# Reading an Antibody Interface, One Substitution at a Time

The target is the Peptidase S24/S26A/S26B/S26C domain-containing protein from Erythrobacteraceae.

Target sequence: MIGYKIAMIRDKSMEPRLPKGSLVLFKSKVRPKRGDTVLALHPEIGKVVQRVTAVGRKGGVHLSAECKRGDEAQSVGRVEPADVLGVMVRRLV

Starting antibody Fv, heavy chain then light chain, each numbered sequentially from its first residue: VH: EVQLVESGGGLVQPGGSLRLSCAASGFTFSDYYMTWVRQAPGKGLEWIGYIRSDDGSTYYASWAKSRSTISRDTSKNTVYLQMGSLRAEDMAVYYCAREMPNIPLTLDAWGQGTTVTVSS VL: AIRMTQSPSSFSASTGDRVTITCQASESIEDFLSWYQQKPGKAPKLLIYYADRLQSGVPSRFSGSGSGTDFTLTISSLQPEDFATYYCAQGYDYLNKPYVFGGGTKVEIK

Predicted structure:
Amino acid sequence: MIGYKIAMIRDKSMEPRLPKGSLVLFKSKVRPKRGDTVLALHPEIGKVVQRVTAVGRKGGVHLSAECKRGDEAQSVGRVEPADVLGVMVRRLV
Amino acid sequence: EVQLVESGGGLVQPGGSLRLSCAASGFTFSDYYMTWVRQAPGKGLEWIGYIRSDDGSTYYASWAKSRSTISRDTSKNTVYLQMGSLRAEDMAVYYCAREMPNIPLTLDAWGQGTTVTVSS
Amino acid sequence: AIRMTQSPSSFSASTGDRVTITCQASESIEDFLSWYQQKPGKAPKLLIYYADRLQSGVPSRFSGSGSGTDFTLTISSLQPEDFATYYCAQGYDYLNKPYVFGGGTKVEIK
């Protein structure tokens, strides 16, 4: 489907809402906003799924893990707007 | 027109509690995060915490977390602050404020404030 | 936690003066800085967001600059209605327990 991507959640950073192994549908070419869950490309880590906590003046997108209990899941931090591959539509599985 | 109206201030005893309301109008309530800020007489602004109006998730300043609850009622477009174990240092004007979209803790609309006085 | 330091704490100035107020963050907050004006007995009012963007309805004599840790609010020609206290605030949300506001700068008219 043009404009959509599917990705599997590969870690515990988005638990409990998106458990490891979840399949998630993302819509590409959507401007991310605070509160969205996004699929992004980090230059060192590769593809990640995290929540947008802020958008900077130049469009930088700040990402954070959702897990809150000291699971040591690492928030990715800032990514460039071009590296946001899609905004979550829904969990498939 | 964006309006935020705080209420529920007044005189409270040490060890007592406050229960403040903030009625919002002129914008889509669920699209915004809401913040409580206080200001003691002659002092600066002090952030208390915020709430996401859409899902009710809250974040608090470390000093406030153990004795404060921020909540909302989306059917009434209203945010609440409850704070217990009040002390003299809690005497302040309490403001409700709206956060700009995408920019946390950037407060583009403020209520007039409601005054809480703590005395014995 | 990120700490915000404002300078000076107060000063006196005359109508027409160029006024500069500084705000320093203990860690980078990129451009997530806002400036507020508060007059006695009134709620604060947003002046500047994203460090240098003027809020709608704010006079153009107000400007902001800076990024990272060092920020400046400038009033190019002080007017009588600018007698107030000014606060900076950071909006960097990934630290769960931030200090948000600077200590304030009181501008007094000579």

Every structure and every binding effect below is computed, not measured, and any of them could be wrong.

## 1. Heavy-chain Y33→E/R52→D

Problem: In the starting design, heavy-chain Y33 (CDR-H1) lies against target R34, while heavy-chain R52 (CDR-H2) sits near target R51, positive beside positive. Both become acidic. Is the Y33→E/R52→D mutant predicted to be the better binder here?

Solution: No, predicted far worse. The starting design remains the running best. The model finds no reliable placement for this mutant, so neither new acid can be assigned a partner. Opposite charge looks inviting on paper, but here it doesn't rescue the pair, and the two effects can't be separated.

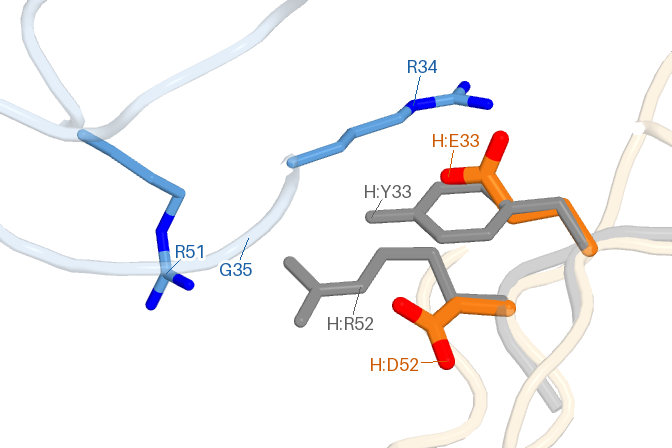
Heavy-chain Y33→E/R52→D laid onto the earlier design's pose, near target R34, G35 and R51; old side chains are gray, new ones orange and target residues blue. In every panel, a dashed line is a polar contact in that particular model; only those that persist from model to model count as bonds in the text.

## 2. Heavy-chain Y59→L

Problem: Heavy-chain Y59, in CDR-H2, has no lasting contact with the target. Leucine would replace its polar-tipped ring with a smaller, greasy side chain. Choose one label for Y59→L: beneficial, detrimental, or neutral.

Solution: Beneficial, by prediction. This mutant becomes the running best, so L59 is carried forward. Yet L59 makes no lasting target contact either, and the contacts don't explain the gain.

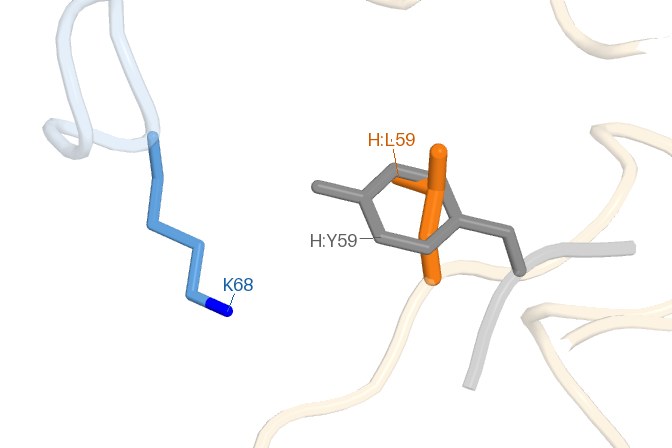
Heavy-chain Y59→L, with target K68 drawn.

## 3. Heavy-chain I103→S, light-chain Y50→K

Problem: Heavy-chain I103 (CDR-H3) only grazes target R34. Light-chain Y50 (CDR-L2) does more: its side chain hydrogen-bonds to the backbone of target V55 and rests on G56 and R57. Is the running best improved by I103→S/Y50→K?

Solution: It appears not; predicted binding worsens greatly, and the running best stays. No trustworthy pose emerges. One likely problem is that lysine gives up an aromatic ring and brings positive charge towards R57, though I103→S may share the blame.

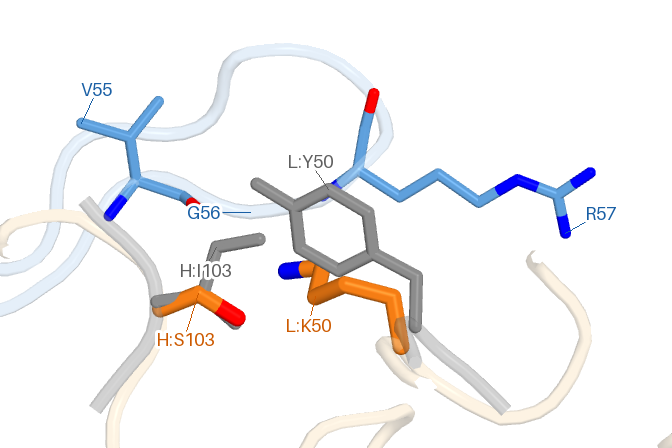
Heavy-chain I103→S and light-chain Y50→K laid onto the earlier design's pose, near target V55, G56 and R57.

## 4. Heavy-chain Y50→W, light-chain D52→E

Problem: Heavy-chain Y50 (CDR-H2) makes marginal contact with target R34. Light-chain D52 (CDR-L2) forms a salt bridge with target R57. What's the predicted effect of Y50→W/D52→E on binding to the target?

Solution: Positive. Both substitutions join the running best. W50 still only brushes R34, whereas E52 keeps the salt bridge and also rests against R57. Glutamate's extra length may help it do both. A hydrogen bond from light-chain Y99 to R34 disappears, and the gain belongs to the pair, not to either change alone.

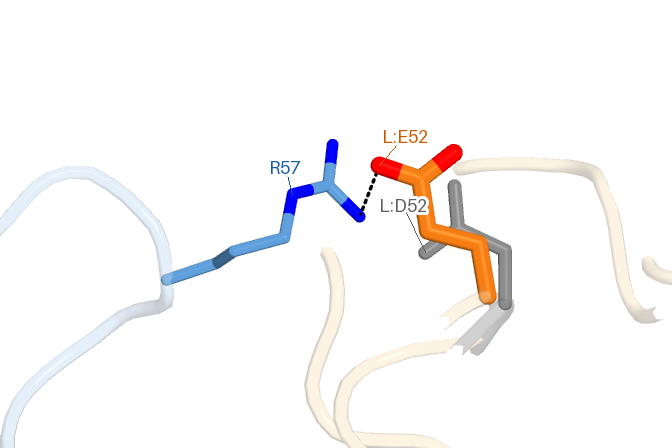
Light-chain D52→E, with target R57 drawn.

## 5. Light-chain Y50→P/Y92→F

Problem: Light-chain Y50 still holds V55, G56 and R57, now with a backbone hydrogen bond to R57 as well. Light-chain Y92 (CDR-L3) lightly touches target H62. For my report I need a short answer, if you would be so kind: what is the expected effect of Y50→P/Y92→F on binding?

Solution: Expected to diminish binding, by a large margin; the running best stands. F92 gains contact with H62 and a backbone hydrogen bond to T53, but P50 retains only a faint touch on R57. The whole binder also settles differently, and light-chain D31 loses its salt bridge with R57. Proline's lack of a ring and hydroxyl like tyrosine's plausibly contributes.

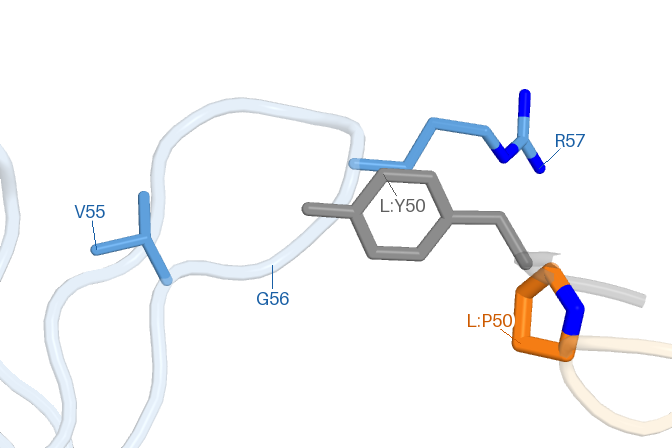
Light-chain Y50→P, with target V55, G56 and R57 drawn.

## 6. Heavy-chain Y33→N, light-chain R53→Q

Problem: Heavy-chain Y33 covers target R34, and light-chain R53 (CDR-L2) lies along target R57. Both replacements are polar and uncharged. Does Y33→N/R53→Q strengthen the predicted binding of the binder to the target?

Solution: No, predicted binding gets much weaker, and the running best is kept. Q53 still lies along R57, but N33 hardly reaches R34; its small side chain probably cannot replace tyrosine's broad ring. New salt bridges from heavy-chain R52 to target D36 and heavy-chain D54 to target K33 don't make up for it.

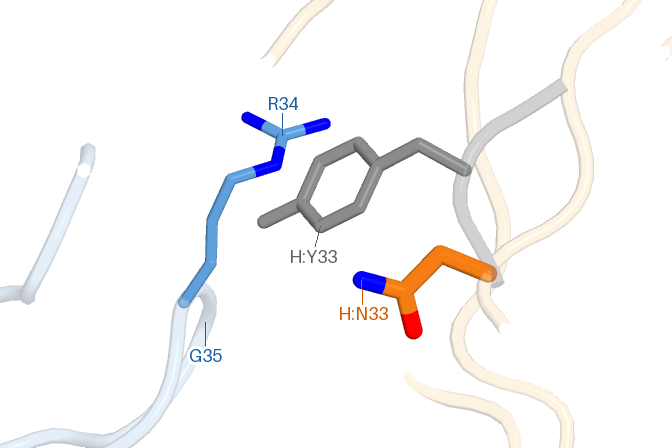
Heavy-chain Y33→N, with target R34 and G35 drawn.

## 7. Light-chain F32→L

Problem: Light-chain F32 (CDR-L1) nestles against target A54, V55, G56 and H62. Leucine is also greasy, but smaller and without a ring. Is the F32→L mutant predicted to be the better binder here?

Solution: No, predicted comparable. The running best keeps F32. L32 holds on to H62 alone, while light-chain E30 swaps its hydrogen bond to H62 for a salt bridge with R78, and light-chain Y92 now leans on H62. These nearby gains may offset the lost surface.

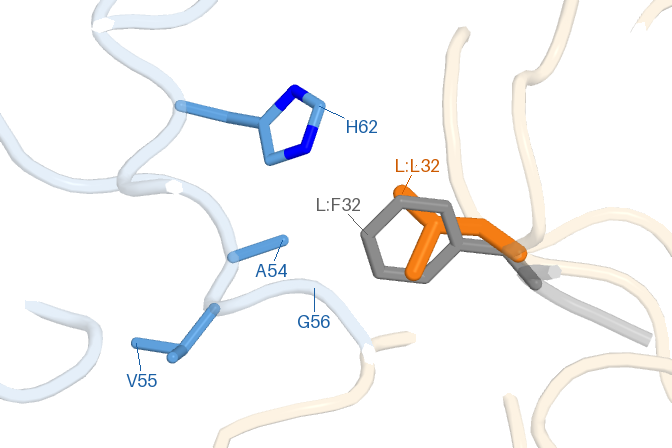
Light-chain F32→L, with target A54, V55, G56 and H62 drawn.

## 8. Heavy-chain L105→I, light-chain D31→E

Problem: Heavy-chain L105 (CDR-H3) has slight contact with target R34. Light-chain D31 (CDR-L1) sits against target R57 and forms a salt bridge with it. Choose one label for L105→I/D31→E: beneficial, detrimental, or neutral.

Solution: Detrimental, and heavily so, by prediction. The running best is unchanged. The mutant has no dependable pose, so its contacts can't be read. Since glutamate keeps the negative charge, charge alone may not be enough at position 31, but L105→I could equally be at fault.

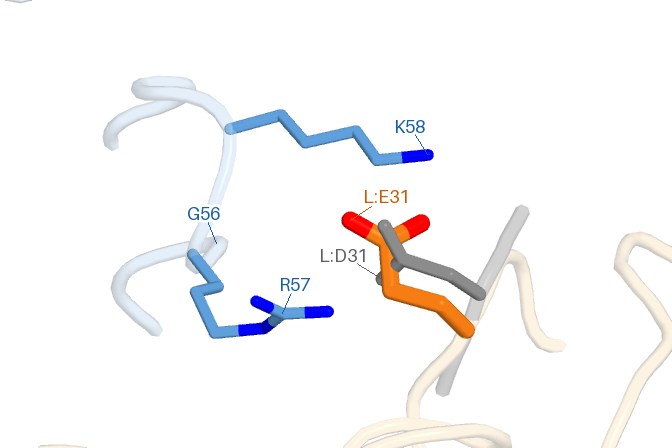
Light-chain D31→E, with target G56, R57 and K58 drawn.

## 9. Heavy-chain P104→Q, light-chain E52→K

Problem: Heavy-chain P104 (CDR-H3) rests on target R34 and A54. Light-chain E52 contacts target R57 and pairs with its charge. Is the running best improved by P104→Q/E52→K?

Solution: It appears not; predicted binding worsens severely, and neither substitution is kept. Q104 holds both old contacts and adds a hydrogen bond to the backbone of V55. K52 has no lasting contact, and the binder shifts on the target. Repulsion between lysine and R57 is a reasonable suspect, though the pair was not split.

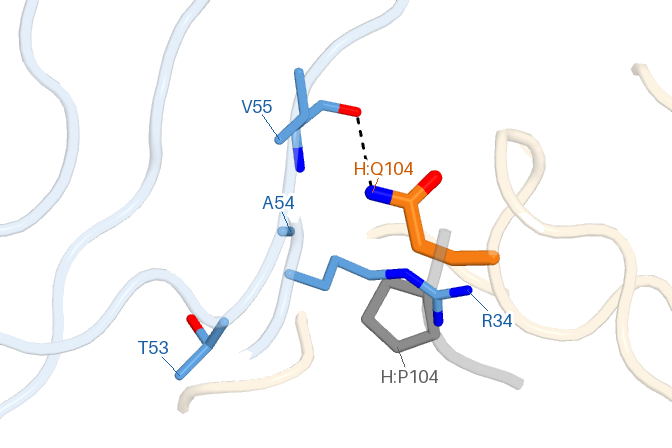
Heavy-chain P104→Q, with target R34, T53, A54 and V55 drawn.

## 10. Heavy-chain E99→W

Problem: Heavy-chain E99 (CDR-H3) makes a salt bridge with target R34. Tryptophan is large, aromatic and uncharged. What's the predicted effect of E99→W on binding to the target?

Solution: Negative, and strongly so; E99 stays in the running best. The model can't place the mutant with confidence. Losing the negative charge opposite R34 is the likeliest reason, and a big ring doesn't appear to compensate.

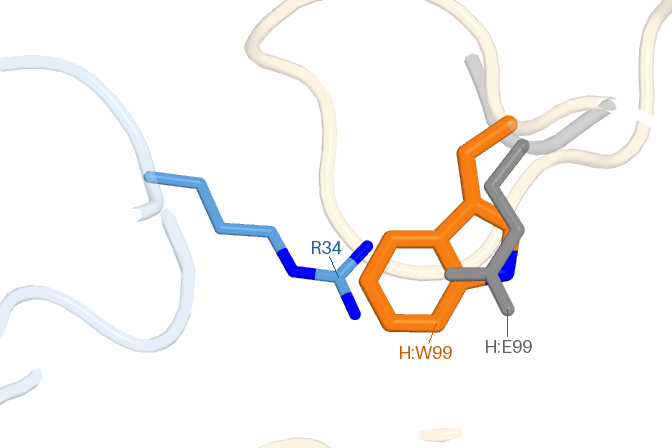
Heavy-chain E99→W laid onto the earlier design's pose, near target R34.

## 11. Heavy-chain Y33→Q

Problem: Heavy-chain Y33, resting on target R34, is now changed by itself, to a flexible, neutral amide. For my report I need a short answer, if you would be so kind: what is the expected effect of Y33→Q on binding?

Solution: Expected to diminish binding greatly. The running best retains Y33. No firm pose is predicted. With nothing else altered, the loss traces to this position, and the missing aromatic ring is a plausible cause.

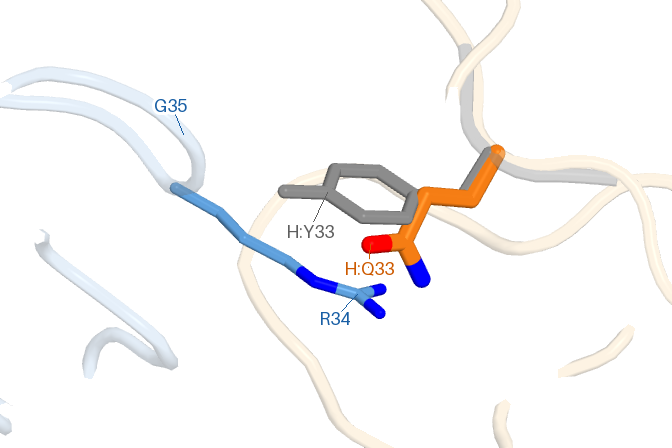
Heavy-chain Y33→Q laid onto the earlier design's pose, near target R34 and G35.

## 12. Heavy-chain N102→Y/I103→K

Problem: Heavy-chain N102 (CDR-H3) touches target K33 and V55, hydrogen-bonds through its side chain to the backbone of R34, and shares a backbone-to-backbone hydrogen bond with V55. Its neighbor I103 only skims R34. Does N102→Y/I103→K strengthen the predicted binding of the binder to the target?

Solution: No, predicted binding gets far weaker, and the running best holds. Y102 moves onto target R31, P32 and K33, K103 forms a backbone hydrogen bond to R34, and heavy-chain P104 loses both R34 and A54. The bulkier tyrosine may not fit asparagine's place, but the two substitutions can't be judged separately.

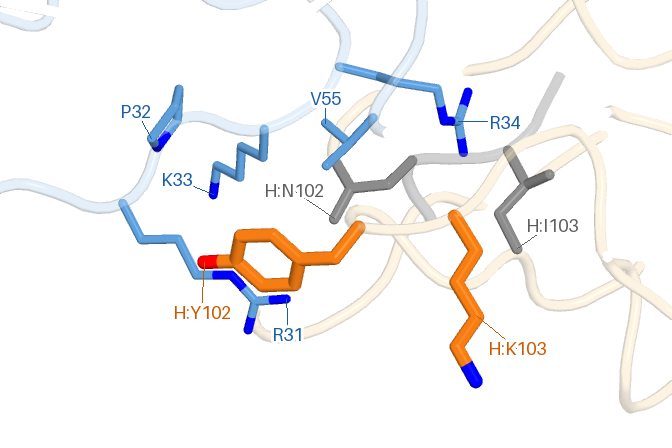
Heavy-chain N102→Y/I103→K, with target R31, P32, K33, R34 and V55 drawn.

## 13. Heavy-chain Y33→R

Problem: Heavy-chain Y33 again starts against target R34; this time a long, positive side chain replaces it. Is the Y33→R mutant predicted to be the better binder here?

Solution: No, predicted far worse, so Y33 remains in the running best. No believable pose results. Arginine lacks the aromatic ring and would set positive charge near R34, either of which could hurt.

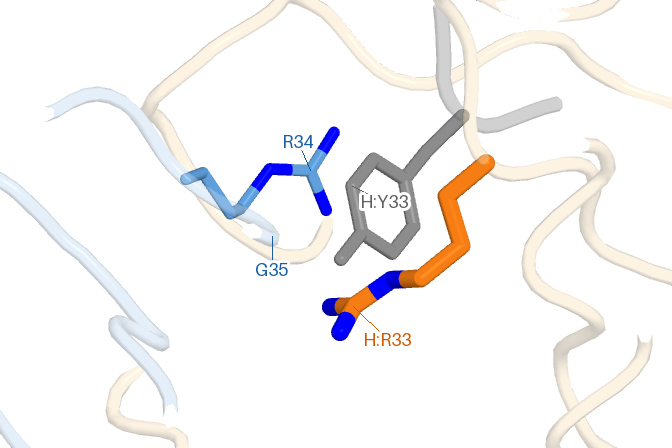
Heavy-chain Y33→R, with target R34 and G35 drawn.

## 14. Light-chain E30→Y/F32→L

Problem: Light-chain E30 (CDR-L1) hydrogen-bonds to target H62, and light-chain F32 covers A54, V55, G56 and H62. Choose one label for E30→Y/F32→L: beneficial, detrimental, or neutral.

Solution: Beneficial, by prediction, and both substitutions enter the running best. Y30 lies over H62 and R78, while L32 keeps A54 and H62. Light-chain D93 also gains a hydrogen bond to S64. Because F32→L alone looked neutral, E30→Y probably supplies the gain, at least alongside L32; its ring offers more contact surface.

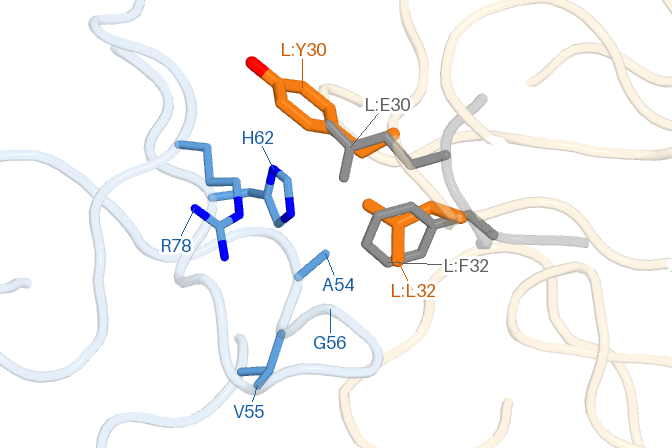
Light-chain E30→Y/F32→L, with target A54, V55, G56, H62 and R78 drawn.

## 15. Heavy-chain R52→H/P104→I

Problem: Heavy-chain R52 now sits near target K33, again positive near positive, and heavy-chain P104 rests on R34 and A54. Is the running best improved by R52→H/P104→I?

Solution: It appears not; predicted binding worsens sharply, and the running best is untouched. I104 preserves both contacts, but H52 has no lasting one. Heavy-chain N102 loses its hold on V55, and light-chain D31 loses its salt bridge with R57. The contacts don't show which substitution sets this off.

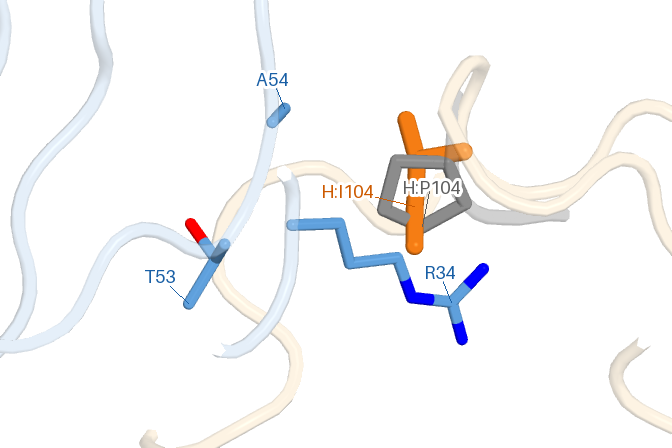
Heavy-chain P104→I, with target R34, T53 and A54 drawn.

## 16. Light-chain D31→L

Problem: Light-chain D31 touches target R57, forms a salt bridge with it, and hydrogen-bonds to its backbone. Leucine is similar in size but carries no charge. What's the predicted effect of D31→L on binding to the target?

Solution: Negative, by a wide margin; D31 stays. The model offers no secure pose. A greasy side chain can make neither the salt bridge nor the side-chain hydrogen bond, which probably explains the loss.

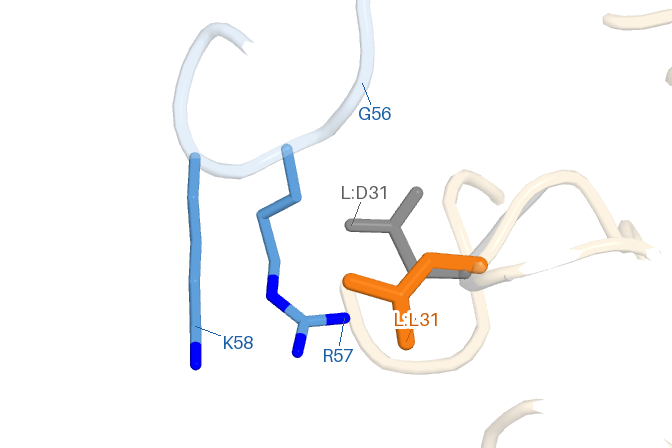
Light-chain D31→L laid onto the earlier design's pose, near target G56, R57 and K58.

## The overall best design

The best design is the mutant from section 14. It carries heavy-chain Y50→W/Y59→L and light-chain E30→Y/F32→L/D52→E, and is predicted to bind far better than the start.

Final antibody Fv, heavy chain then light chain: VH: EVQLVESGGGLVQPGGSLRLSCAASGFTFSDYYMTWVRQAPGKGLEWIGWIRSDDGSTLYASWAKSRSTISRDTSKNTVYLQMGSLRAEDMAVYYCAREMPNIPLTLDAWGQGTTVTVSS VL: AIRMTQSPSSFSASTGDRVTITCQASESIYDLLSWYQQKPGKAPKLLIYYAERLQSGVPSRFSGSGSGTDFTLTISSLQPEDFATYYCAQGYDYLNKPYVFGGGTKVEIK

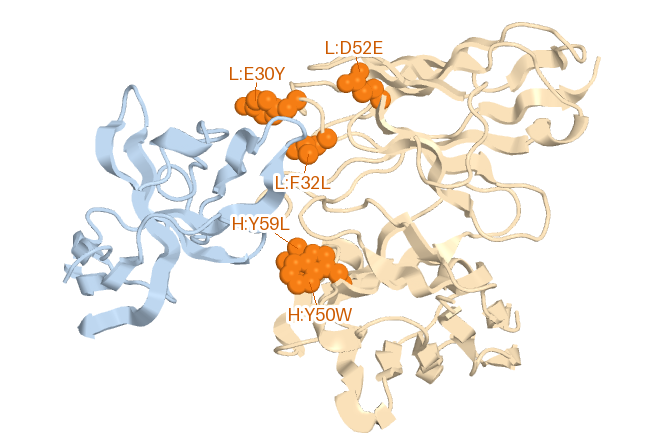
The whole final complex, with the target pale blue, the binder pale orange and the side chains that differ from the start shown as orange spheres.

## What this target wants from a binder

The predictions favor meeting the target's positive charges with well-placed acids and aromatic rings. At target R34, they favor tyrosine at heavy-chain 33, where E, N, Q and R all accompany large losses, and glutamate at heavy-chain 99. At target R57, they favor aspartate at light-chain 31 and an acid at light-chain 52, with glutamate present in the better design. Lysine at 52 is best avoided, though it was tried only in a pair.

Light-chain Y50 and heavy-chain N102 also look worth keeping for their contacts around V55, although their replacements always came with other changes. Near H62 and R78, a tyrosine at light-chain 30 is favored beside a leucine at 32. Heavy-chain P104 is less clear: Q and I both keep its contacts, yet each came in a losing pair. Heavy-chain R52 is also unsettled, since D and H each failed alongside another substitution. Finally, heavy-chain L59 is a reminder that a predicted gain can come without any visible contact to explain it.